The target is a winged helix DNA-binding domain-containing protein from Lachnospiraceae.

Target sequence: MEIHSIPEAFQTKLRLAILSSLLTGKKSFRELKEITSSTDGNLGAQIKKLDELGYVEIEKAFVNNKPQTTCDITAFGREQFKEYVEMLEKLLKPKN

Starting nanobody, numbered sequentially: EVQLVESGGGLVQAGGSLRLSCVASGITLKGDMLAWYRQPPGNERDWVATIQDGQTYYADSVKGRFTVSRDNAKNTLYLQMNSLEPEDTATYYCWDNKNKIWGQGTLVTVSS

Modelled complex:
């Protein structure tokens, strides 16, 4: 992974915040909204885009007979995040 | 009638090779993020490989041994598996991320 060819999933602050938040476990839409300080519309659009790119999966369940949406990073998304971190680490380390 | 149908599984000795195919009907695979997953006996389904936007990605356990590809004219996803090991024994599934569908799976058994 090179800095000039970063995958679309990592190209905004909000997408990075969503993906990094999911590294510690699945989270509800409400939890992600609090963590990212975003609007419902913007957060929803970014989660949908990450789902389309294969980085997250969306699970719908019932809690107290009400639907709840949770989001989790996929194995592919987690591996891509690892490669992104490794690319940044190479930039920080002295060459030679 | 949207289907993904895997084929090419079977019994193979360690060190051998297999080529899996996943043929789609009722949908077009071109442009989609496509993946292979596998479920070892008694275990959860694990990610194996992805093809998206002309790029390929692999789980560490299969890098250098497996190759994912697609033929858009045949509406088919492939997985070439070389240097097979007993831990590669699993049911292999194809996944179309856009349409959110799984194939029915094809069993690969690698004997020592």

None of these binders has been made or tested, and all structures and binding effects are predictions.

## Mutant 1: D32N

The swap D32N removes a negative charge from the binder's CDR1, where D32 has no consistent contact with the target. It is predicted to be neutral, so the starting design remains the incumbent. N32 makes no lasting contact either, which probably explains why the charge matters little.

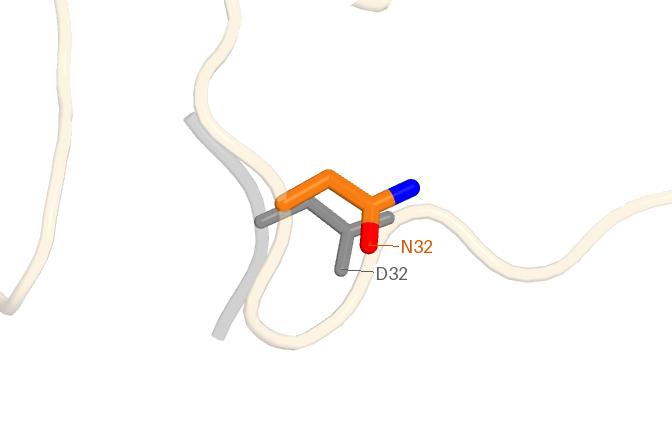
D32N, with no target residue near enough to draw; close-ups show old side chains in gray, new ones in orange and target residues in blue. In every panel, a dashed line is a polar contact in that particular model; some don't hold up in repeat predictions, and the text doesn't count them.

## Mutant 2: Y57W+N97Q+K100I

Binder Y57 rests against target F76 and Q80, binder N97 hydrogen-bonds to the backbone of target D51 and E52, and binder K100 forms a salt bridge with that same aspartate. Replacing all three is expected to hurt badly. The mutant cannot be placed on the target with confidence. Isoleucine cannot keep the salt bridge, and the other replacements add bulk, but their effects cannot be separated.

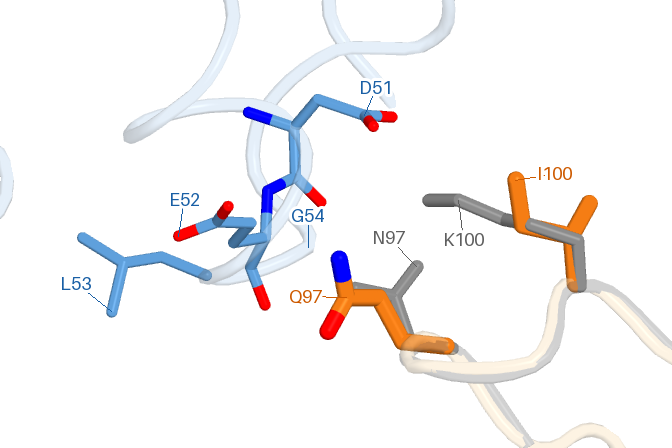
N97Q and K100I, laid onto the incumbent's pose, beside target D51, E52, L53 and G54.

## Mutant 3: T56L

T56, in the binder's CDR2, has no regular partner on the target. Leucine comes out ahead in the prediction, and this mutant becomes the incumbent. L56 also stays out of steady contact, while binder D60 now lies near the like-charged target E86. Neither observation explains the gain.

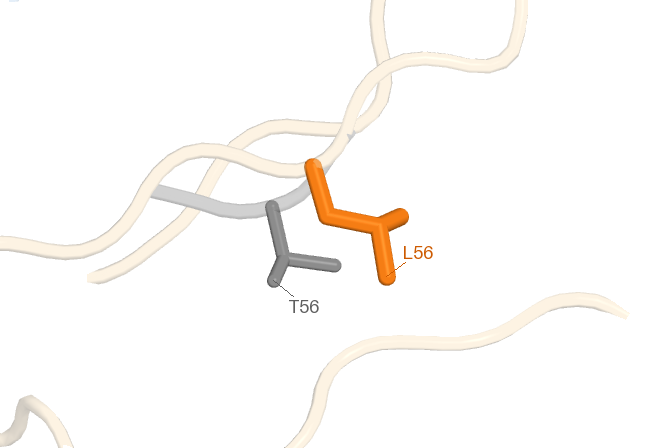
T56L, with no target residue close enough to show.

## Mutant 4: M33L+T50S+N97V

Binder M33 and T50 both lean on target F76, while binder N97 bonds to the target backbone at D51 and E52. The combination is predicted to be strongly deleterious and is dropped. No reliable binding arrangement emerges. Valine's side chain cannot hydrogen-bond, a plausible cause, though altered packing around target F76 may contribute.

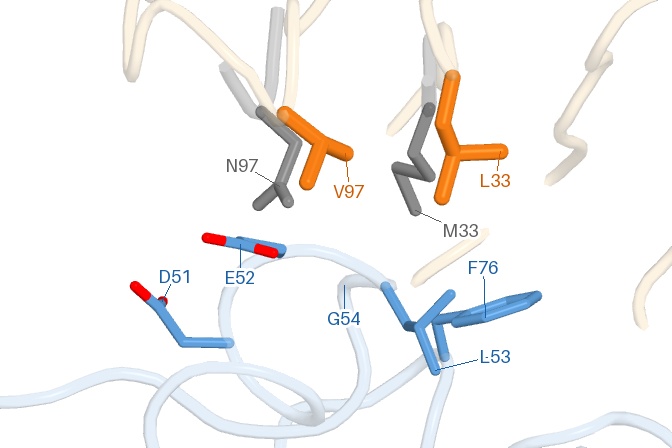
N97V and M33L with target D51, E52, L53, G54 and F76.

## Mutant 5: T50P

Proline replaces binder T50, which touches target F76. The prediction is essentially unchanged, and the incumbent keeps threonine. P50 still meets the ring, suggesting that the hydroxyl is dispensable. Elsewhere, binder D32 gains a salt bridge to target K49 and contact with target L53, but approaches the acidic target E52. Binder K63 loses its bridge to target E83, and binder D60 moves clear of target E86. These shifts may cancel out.

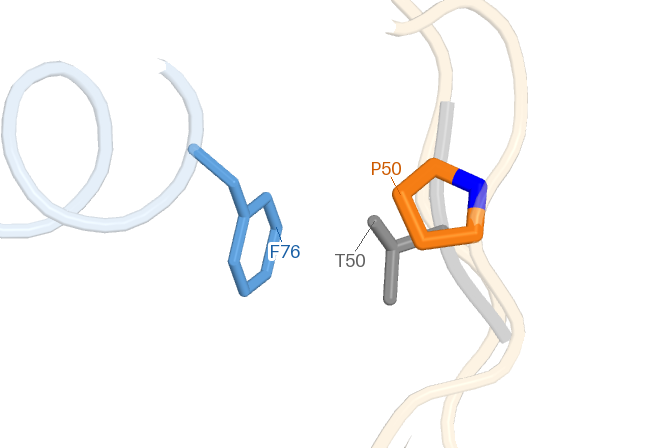
T50P beside target F76.

## Mutant 6: Q52V+Y58Q+N97T

Binder Q52 lies against target L53 and hydrogen-bonds to its backbone, binder Y58 grazes target E83, and binder N97 holds the backbone of target D51 and E52. This mutant falls far behind in the prediction, with no trustworthy model of the complex. Threonine may be too short to replace the asparagine's bonds, but the accompanying swaps could also be responsible.

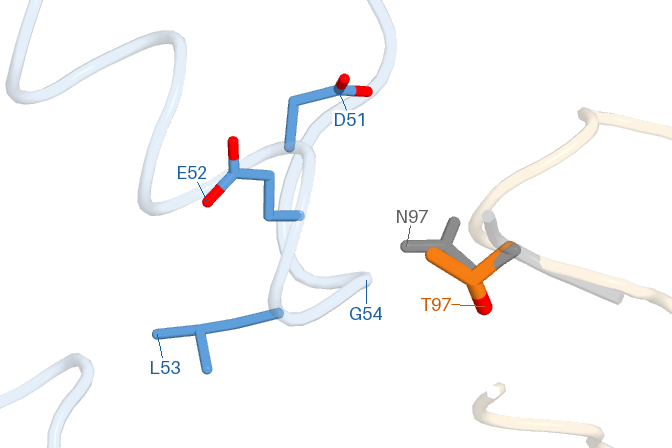
N97T, laid onto the incumbent's pose, near target D51, E52, L53 and G54.

## Mutant 7: T50Y+Y58R+N97T

Here the swaps affect binder T50 beside target F76, binder Y58 at the edge of target E83, and binder N97 on the backbone of target D51 and E52. Together they are expected to hurt greatly, and the incumbent stands. The mutant's placement is uncertain. Tyrosine might crowd target F76, and N97T, shared with the previous mutant, is a suspect that neither isolates.

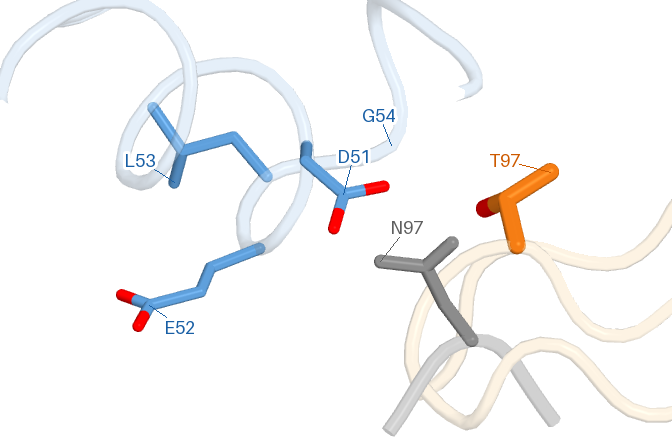
N97T with target D51, E52, L53 and G54.

## Mutant 8: D32N+Q52L+D53N

Of these binder residues, only Q52 consistently engages the target, touching target L53 and bonding to its backbone. The set is predicted to be beneficial and joins T56L in the incumbent. Binder L52 gives up the hydrogen bond but nestles against target L53 and F76. Binder N53 brushes target E8 and L53, while binder N32 has no steady partner. Better hydrophobic packing is one likely reason, and less negative charge facing an acidic surface is another. No single swap can take the credit.

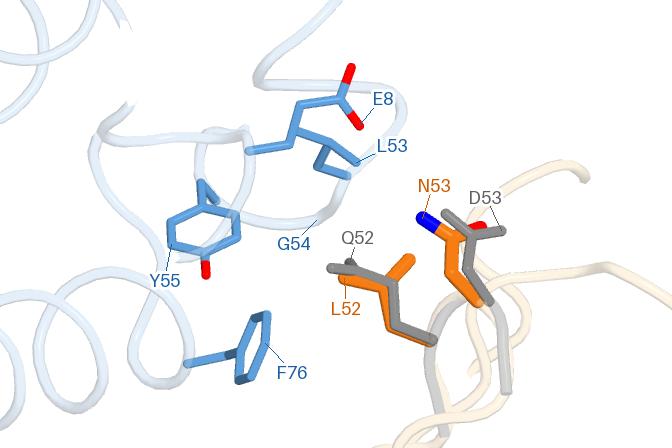
Q52L and D53N among target E8, L53, G54, Y55 and F76.

## Mutant 9: K100E

This swap reverses the charge of binder K100, the CDR3 partner of target D51. The predicted effect is severely deleterious, so lysine stays. No dependable pose is found, probably because an attraction to the aspartate has become a repulsion.

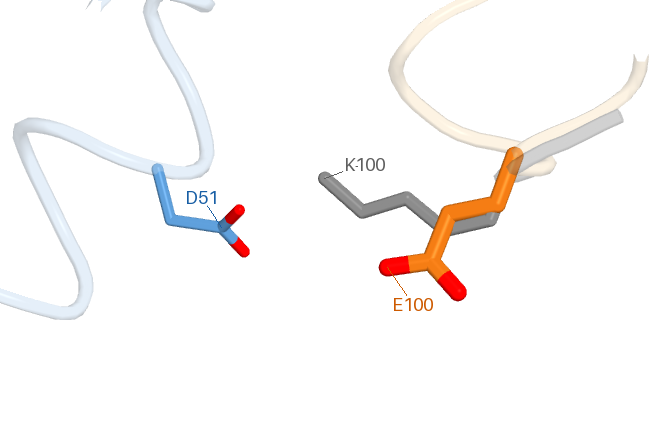
K100E beside target D51.

## Mutant 10: M33S

Binder M33 lies across target G54 and F76. Shortening it to serine is expected to hurt, and the swap is not kept. S33 only skims target E52, L53 and G54 and no longer reaches the phenylalanine. A small polar side chain apparently cannot fill the space that methionine covers.

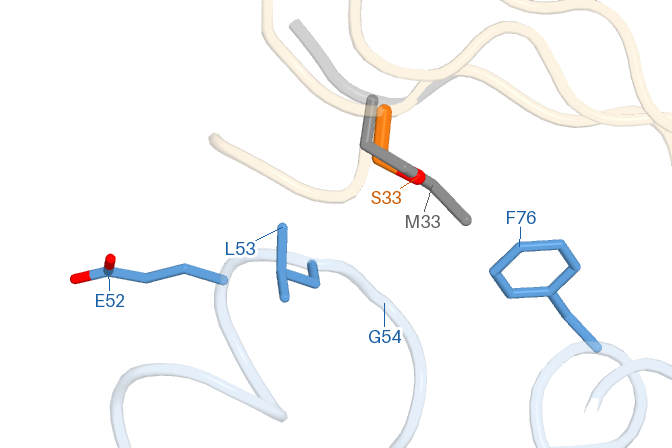
M33S with target E52, L53, G54 and F76.

## Mutant 11: L52V

The incumbent's L52 contacts target L53 and F76. Valine comes out about level in the prediction, and leucine is retained. V52 still touches target L53 but loses F76, so reaching the ring from this position seems optional.

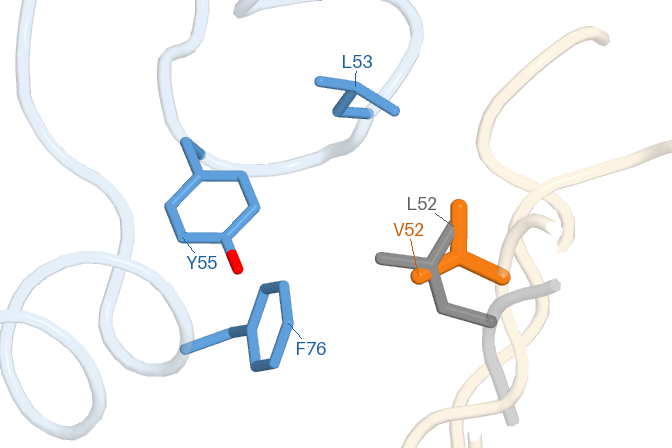
L52V near target L53, Y55 and F76.

## Mutant 12: N97S

Binder N97, bonded to the backbone of target D51 and E52, now changes alone. Serine is predicted to be highly deleterious and is discarded. S97 keeps the bond to target D51 but not to E52. Binder D60 also loses a salt bridge to target K82, while binder M33 gains contact with target L53. Serine is probably too short to span this stretch of backbone.

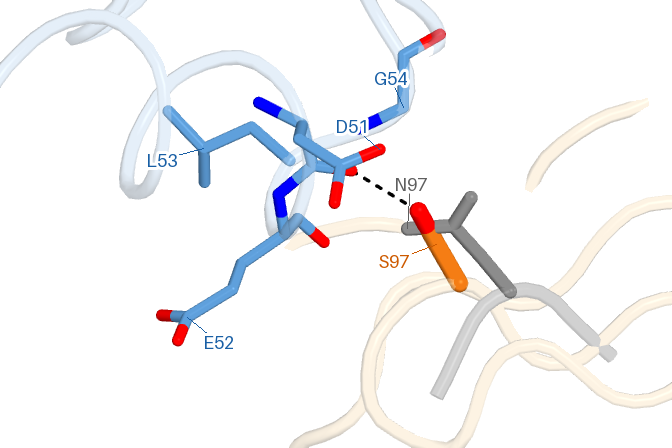
N97S against target D51, E52, L53 and G54.

## Mutant 13: K30S

K30, in the binder's CDR1, makes no persistent contact with the target. Swapping it for serine is expected to help, giving a new incumbent. S30 has no steady contact either, but nearby binder N32 now hydrogen-bonds to the backbone of target E52. The benefit may be indirect, through a shift in how the loop sits.

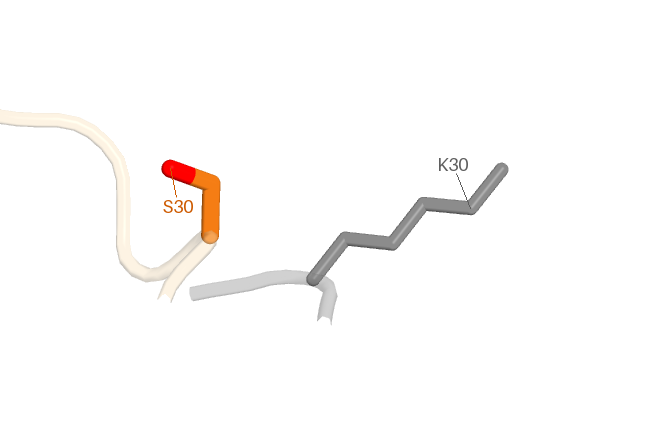
K30S, with no target residue within drawing range.

## Mutant 14: N97Q

Glutamine adds a methylene to binder N97, whose amide sits at the backbone of target D51 and E52. The mutant comes out behind in the prediction and is set aside. Q97 bonds to target D51 and rests on G54, but neither it nor binder N32 bonds to target E52 any longer. The amide alone seems insufficient without a matching length.

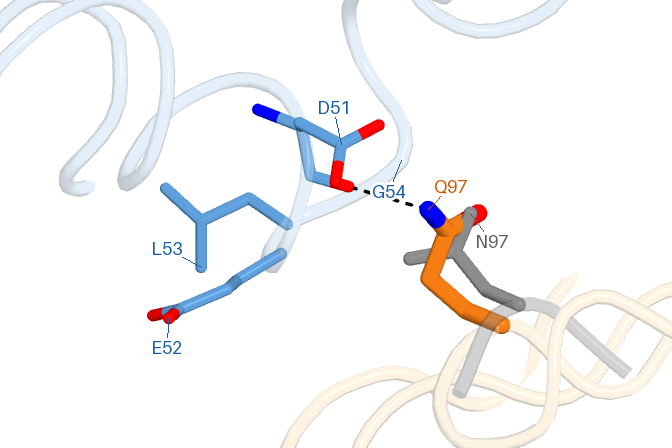
N97Q alongside target D51, E52, L53 and G54.

## Mutant 15: T50D+N53I+Y57G

Binder T50 and Y57 both contact target F76, with the tyrosine also reaching target Q80, and binder N53 lightly touches target L53. These swaps are expected to hurt substantially, and none is carried forward. The model finds no convincing pose. Removing an aromatic ring while placing a charge beside the phenylalanine could spoil the hydrophobic patch, though each swap's share is unknown.

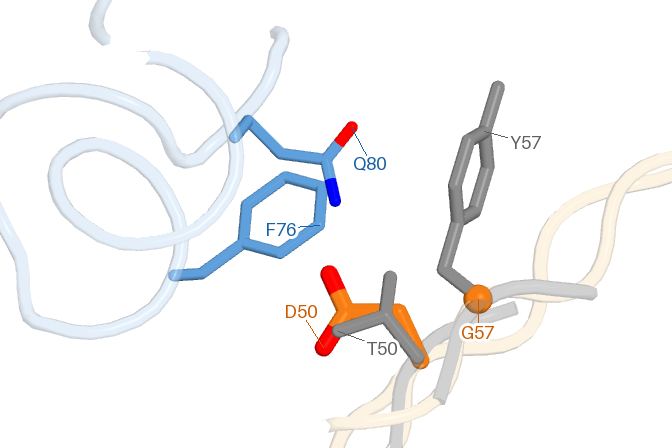
Y57G and T50D, laid onto the incumbent's pose, with target F76 and Q80.

## Mutant 16: N97G

Glycine removes the side chain of binder N97, the partner of the target backbone at D51 and E52. The prediction puts this mutant far behind the incumbent. G97 has no stable contact, binder N32 loses its bond to target E52, and binder M33 leaves target F76. Binder D60 also moves away from target E86. Such widespread changes suggest that the asparagine helps position the whole interface.

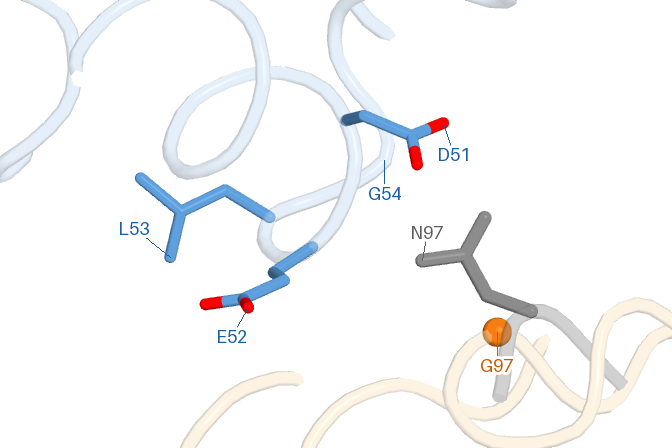
N97G facing target D51, E52, L53 and G54.

## The final design

The best design carries K30S+D32N+Q52L+D53N+T56L. It comes out far ahead of the start in the prediction, with a confidently modelled interface.

Final sequence: EVQLVESGGGLVQAGGSLRLSCVASGITLSGNMLAWYRQPPGNERDWVATILNGQLYYADSVKGRFTVSRDNAKNTLYLQMNSLEPEDTATYYCWDNKNKIWGQGTLVTVSS

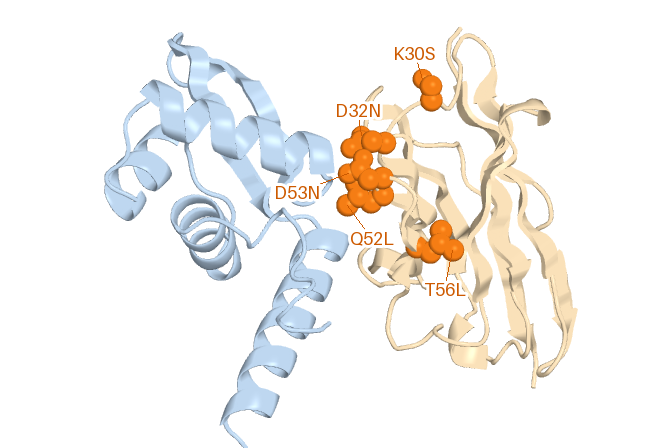
The final complex, with the target in pale blue, the binder in pale orange and side chains that differ from the start as orange spheres.

The predictions favor a binder that surrounds target F76 with largely hydrophobic side chains. Binder M33, W47, T50, L52 and Y57 do this job. Position 33 prefers long, nonpolar methionine to serine, position 50 accepts compact threonine or proline, and position 52 takes leucine or valine against target L53. The case for aromatics at 47 and 57 rests mainly on their contacts, since neither is changed alone.

Beside this patch, the predictions favor precise polar contacts: asparagine at binder 97 for the backbone of target D51 and E52, and a positive side chain at binder 100 for target D51. Binder N32 adds a backbone bond to target E52, and binder K63 pairs with target E83. Binder S30 and L56 are preferred despite lacking steady contacts. The changes to avoid are shortening or lengthening binder N97, placing an acid at position 100, and stripping away the packing that binder M33 provides on target F76.